# Editing a minibinder against a ribosomal protein N-acetylase

How can a helical binder grip a surface that mixes greasy side chains with polar and charged ones? It must cover the former without stranding the latter. That is the problem at this strand-and-loop site on a gammaproteobacterial acetyltransferase, a ribosomal protein N-acetylase.

Target: MTADWTKVAVADHFMIQTSRLLIRPLTTQDQQLYLDLYTSTAVMAFIGPPLQLEKAKNSFQIALRLNAKVPFKRLFLAICRDNQPIGLCAINQWSAQLATVEVGLMLLPAWQGQGYGTEAKLALSQKVQQLFSGGQVWTQTNPNNKAAVQSNITAGYQADPIQSGIFWFKPD

Starting binder: MDEELSARERVLFSILYFRGIDDLEAILALYKAFKEEFAEDDDEELSDEEIRRRVELLHRRLKAYKRAAEQ

Structure prediction before any mutation:
């Protein structure tokens, strides 16, 4: 029996409180966070070339429009500590037919290495698994990004036994 | 074949392998489901001919992998 995922793919369902973090849909006030992430060489080191500023601004506007879709196909969420945006996480895609949901995460450099990425990743992955019933949650991580790979493992992900850089959320 | 699979094609490969899906028509249907999920993020679209070529590549590699794994 396949759940109707179009009914759960709504941005308002993704307000997540952890012990230290609030994860919430992007708002227009998150532009500087988005620009800081996507124009940073350090943040983008294992993803691709940093975006030029004007392209990053356009990308932010597109992200806001994607969040507003009902159902969404992609969702962009701010990760906040004490009302300070420190990063972004996302649902990059979902497929009810394949029963899969891809998640991703980026943190500003100053907030890396303190367990925030692991905490946010676990919380988002659990929420996605709860809402997208029967779905397998996965993430793509450059295998050379050793910190992110270890964070995946700590958050309950396991490496795909066939395909390098693919990790599946398998708590317990 | 020396063509690289995209990240999403690699995920599909693992799903096909572990669920035992090796029928060409079933693979085509699943590939099209993935393609529709990406269409709004890119201007580039694949023709039906290119989609079939990618599906045949996946099918061929899946069969080769299954054969090697059974040795």

All structures and binding outcomes here are computer predictions, not measurements. Each round edits the incumbent, the best design so far, and is compared with it. Residue numbers above 71 always belong to the target.

## Round 1: V11W and E40D

Q: Binder V11, in helix 1, rests against target W138, I166 and W168; E40, in helix 2, has no steady partner. Would I regret ordering V11W with E40D?

A: Probably; predicted binding is far worse, and the binder finds no reliable placement. Tryptophan may be too bulky here, though neither edit is tested alone.

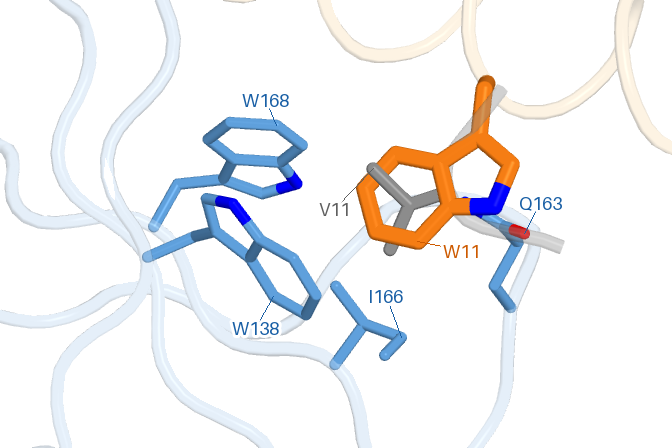
V11W near target W138, I166 and W168, with the old side chain gray, the new one orange and target residues blue. In every panel, a dashed line is a polar contact in that particular model; a bond that most other predictions lack is treated as absent in the text.

## Round 2: D41Y

Q: Binder D41, in helix 2, makes no lasting target contact. Does D41Y make it bind better?

A: Yes, predicted binding rises sharply, and this becomes the incumbent. Y41 lies against target K73, probably because its ring suits lysine's long carbon chain. Binder R10 also gains a hydrogen bond to Q163.

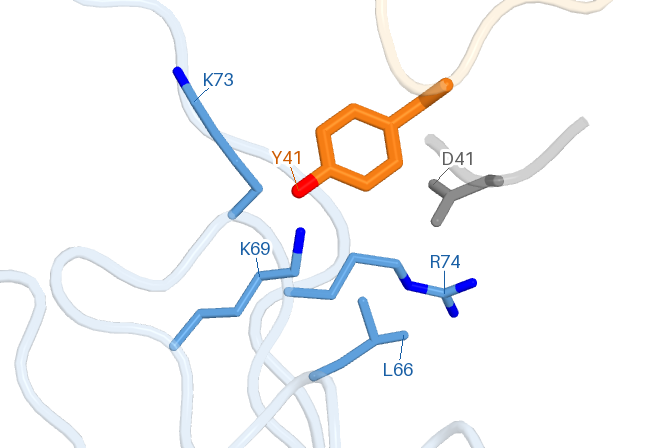
D41Y near target K73 and R74.

## Round 3: R10L and Y41F

Q: Binder R10, in helix 1, hydrogen-bonds to target Q163 and the S164 backbone; Y41 touches K73. Is R10L with Y41F an upgrade or a downgrade?

A: A large predicted downgrade. F41 still meets K73 and L10 touches Q163, but leucine cannot supply arginine's hydrogen bonds. That is the likelier cause, although the missing tyrosine hydroxyl may contribute.

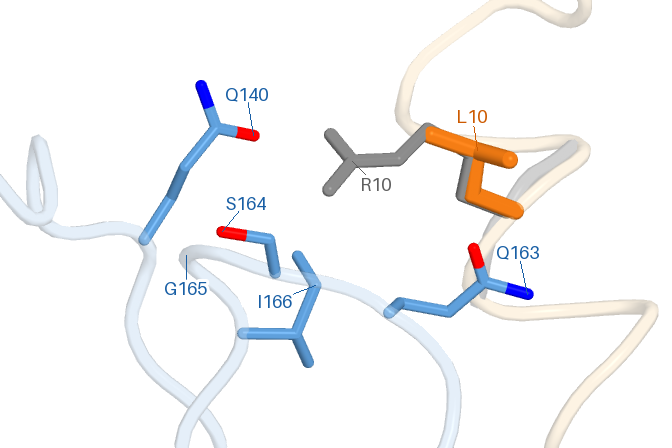
R10L near target Q163 and S164.

## Round 4: A33V and Y65N

Q: Binder A33, in helix 2, touches target Q97; Y65, in helix 3, covers I162. Are A33V and Y65N tolerated together?

A: No, much predicted affinity is lost. V33 keeps Q97, but N65 leaves the interface, and binder R8 and R10 each lose a hydrogen bond. Small, polar asparagine is probably poor cover for I162.

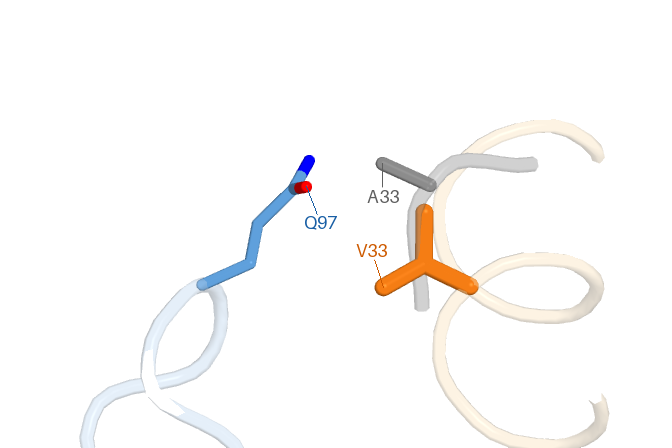
A33V near target Q97.

## Round 5: V11S and Y65M

Q: Binder V11 contacts target W138 and W168, and Y65 contacts I162. Does V11S with Y65M enhance binding?

A: No, it greatly reduces modelled binding. M65 still reaches I162, while S11 keeps only W138. Serine seems too small and polar for the tryptophan patch, though the blame may be shared.

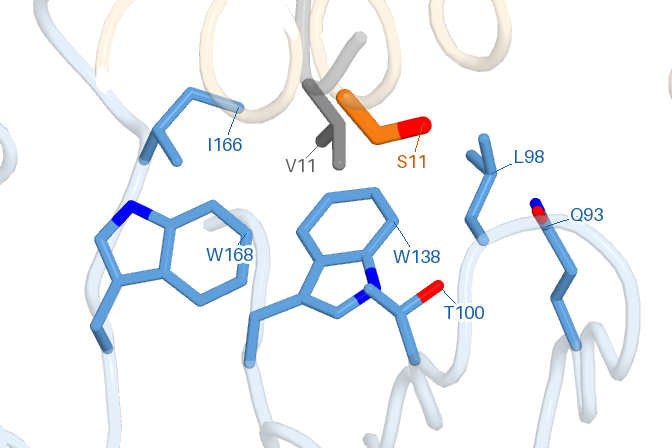
V11S near target W138 and W168.

## Round 6: Y17L and Y65W

Q: Binder Y17, in helix 1, and Y65 both lean on target I162. Would I regret ordering Y17L with Y65W?

A: Probably; predicted binding gets worse. W65 holds the contact, but L17 only grazes I162, suggesting that leucine lacks the ring's reach.

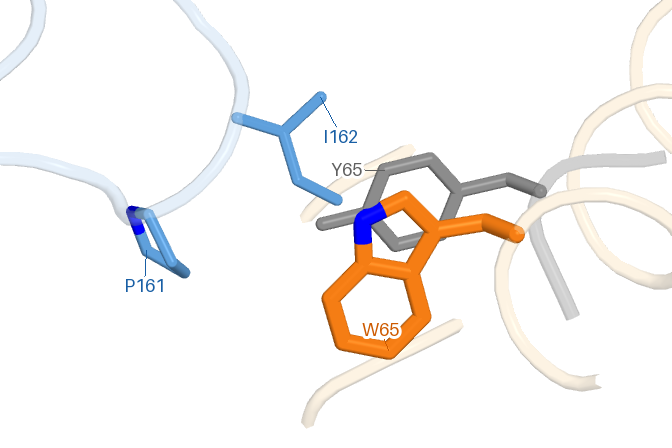
Y65W near target P161 and I162.

## Round 7: R10E

Q: Binder R10 hydrogen-bonds to target Q163 and S164. Does R10E make it bind better?

A: No, it is predicted to bind far worse. E10 touches Q163 but makes neither bond. This lone edit shows that position 10 matters, probably because the loop needs a hydrogen-bond donor.

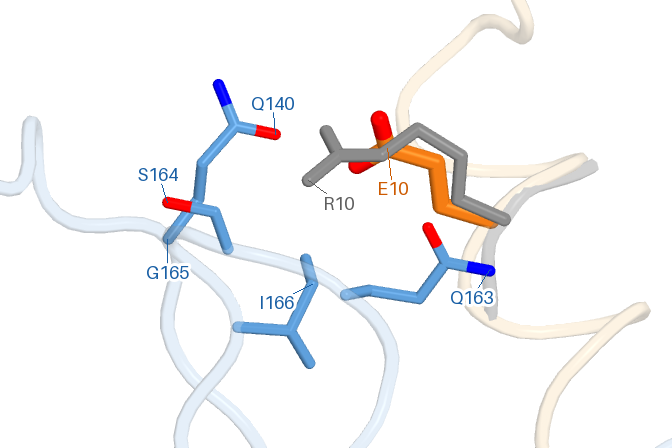
R10E near target Q163 and S164.

## Round 8: R10V and F34Y

Q: Binder R10 bonds to the target's Q163 loop; F34, in helix 2, rests on S95 and L98. Is R10V with F34Y an upgrade or a downgrade?

A: A predicted downgrade. Y34 keeps both partners, and V10 touches Q163 and I166. That greasy contact apparently cannot replace arginine's hydrogen bonds.

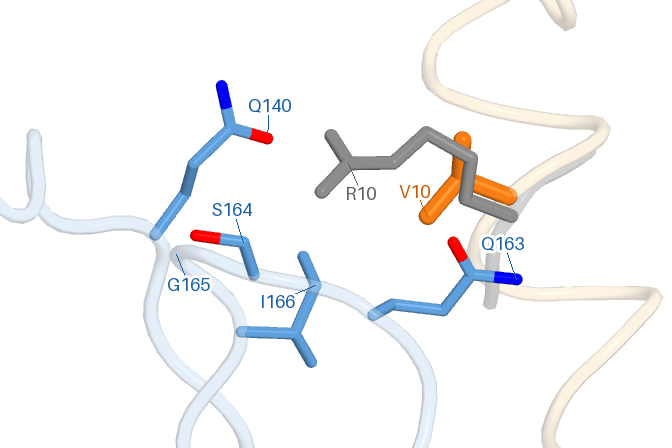
R10V near target Q163, S164 and I166.

## Round 9: L30K

Q: Binder L30, in helix 2, sits against target Q97 and L98. Is L30K tolerated without loss of affinity?

A: No, predicted affinity falls. K30 hydrogen-bonds to the Q97 backbone but gives up L98. An exposed polar bond seems worth less than the leucine pairing.

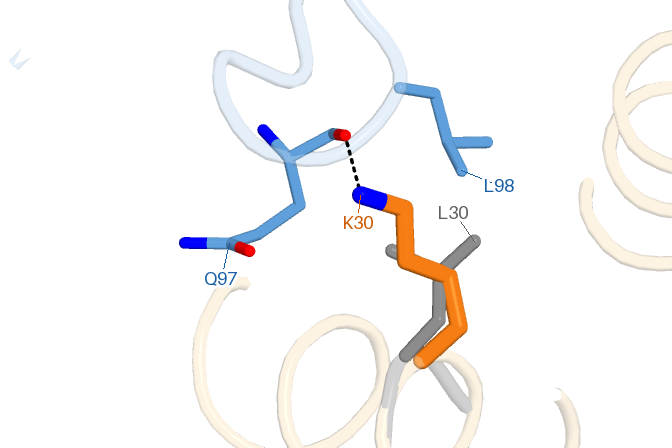
L30K near target Q97 and L98.

## Round 10: S14E and F34W

Q: Binder S14, in helix 1, hydrogen-bonds to target D160; F34 touches S95 and L98. Does S14E with F34W enhance binding?

A: No, computed binding drops steeply. E14 puts negative charge beside D160, W34 keeps only L98, and binder R10 loses both loop bonds. Repulsion is a plausible main cause.

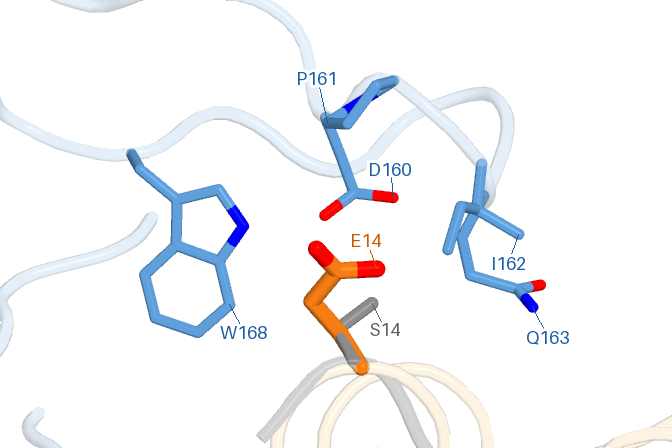
S14E near target D160, I162 and W168.

## Round 11: S14P

Q: Binder S14 offers its hydroxyl to target D160. Would I regret ordering S14P?

A: Probably; predicted binding is far worse, with no trustworthy docked arrangement. Proline removes the hydroxyl and may also distort helix 1.

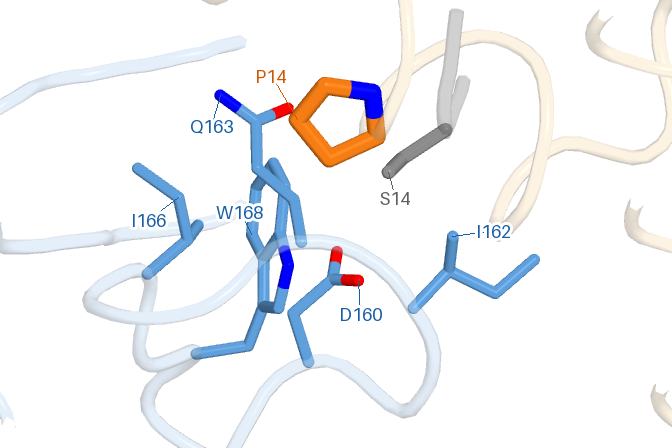
S14P near target D160 and W168.

## Round 12: R8Q and R10W

Q: Binder R8, in helix 1, hydrogen-bonds to target Q93, and R10 to Q163 and S164. Does R8Q with R10W make it bind better?

A: No, modelled binding is much weaker. Q8 preserves the Q93 bond, whereas W10 lies against I162 and Q163 without hydrogen bonding. Suspicion again falls on position 10.

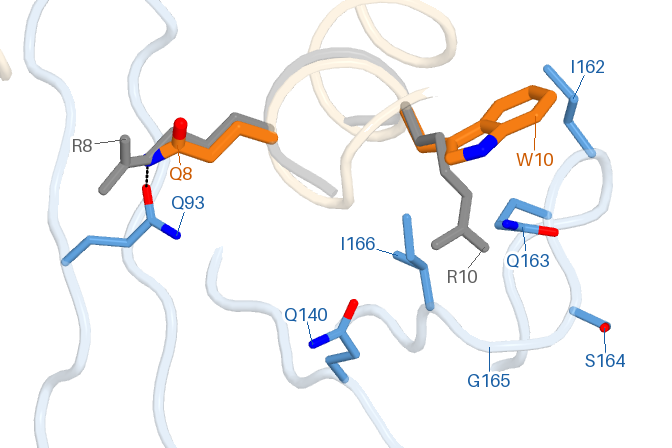
R10W and R8Q near target Q93, I162, Q163 and S164.

## Round 13: F18Y and L30W

Q: Binder F18, in helix 1, covers target P161 and I162; L30 touches Q97 and L98. Is F18Y with L30W an upgrade or a downgrade?

A: A predicted downgrade. Y18 bonds to D160 but leaves P161, while W30 keeps its partners and adds a backbone bond to Q97. Other bonds shift, with binder R19 losing Q136 and R10 trading Q163 for Q140. The larger side chains may unsettle the fit.

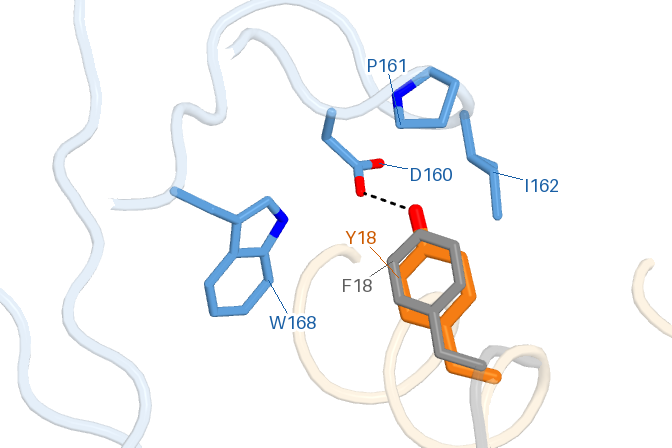
F18Y near target D160, P161 and I162.

## Round 14: A7I and V11I

Q: Binder A7, in helix 1, only brushes target Q140; V11 meets W138 and W168. Are A7I and V11I tolerated together?

A: Yes, predicted affinity even improves, and both join the incumbent. I7 reaches W138, Q140 and I166, while I11 adds I166. Modestly larger hydrophobic groups probably fill this patch better, though their separate effects are unknown.

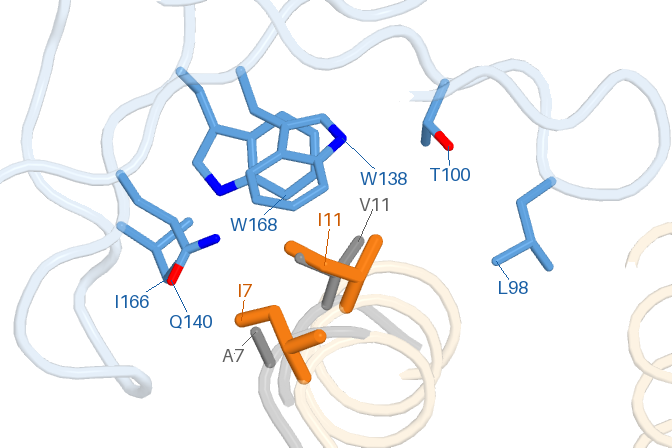
V11I and A7I near target W138, Q140, I166 and W168.

## Round 15: F34Y and F38Q

Q: In the incumbent's helix 2, F34 touches target L98 and F38 touches S95. Does F34Y with F38Q enhance binding?

A: Yes, it enhances predicted binding, and both edits are kept. Y34 spans S95 and L98, Q38 hydrogen-bonds to the W94 backbone, and binder Y41 gains a bond to the K73 backbone. Polar groups may suit this strand edge, but neither edit can claim the credit alone.

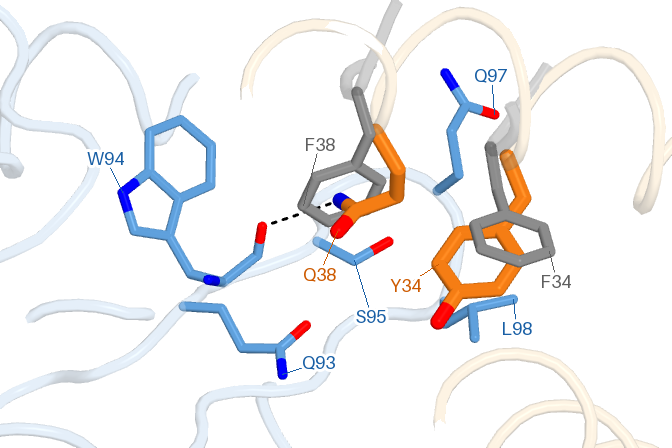
F34Y and F38Q near target W94, S95 and L98.

## What this target wants

The best design carries A7I, V11I, F34Y, F38Q and D41Y. Its modelled interface is confident, and its predicted binding is far better than the starting binder's.

Final binder: MDEELSIRERILFSILYFRGIDDLEAILALYKAYKEEQAEYDDEELSDEEIRRRVELLHRRLKAYKRAAEQ

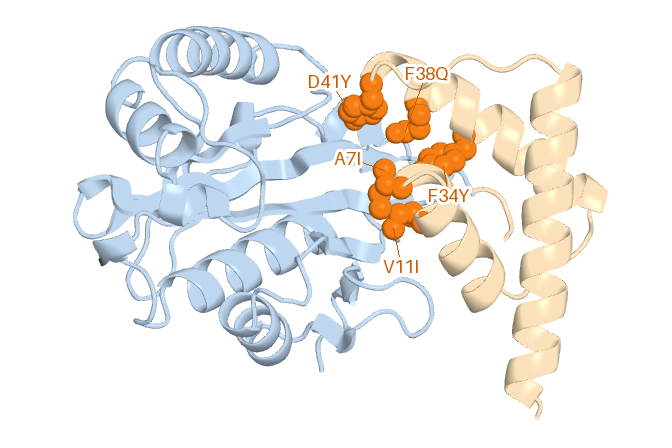
The final complex, with the target pale blue, the binder pale orange and changed side chains as orange spheres.

On binder helix 1, the predictions favor isoleucines at 7 and 11 against the target's W138 patch, arginine at 10 for Q163 and S164, and serine at 14 for D160. They also favor keeping the rings at 17, 18 and 65 around P161 and I162, though these are only tested in paired edits.

On helix 2, they favor leucine at 30 and tyrosine at 34 over L98, glutamine at 38 for the W94 backbone, and tyrosine at 41 against K73, the clearest single gain.

They disfavor replacing R10, putting proline at 14 or putting lysine at 30. Paired edits also caution against an acid at 14, and against tryptophan or serine at 11.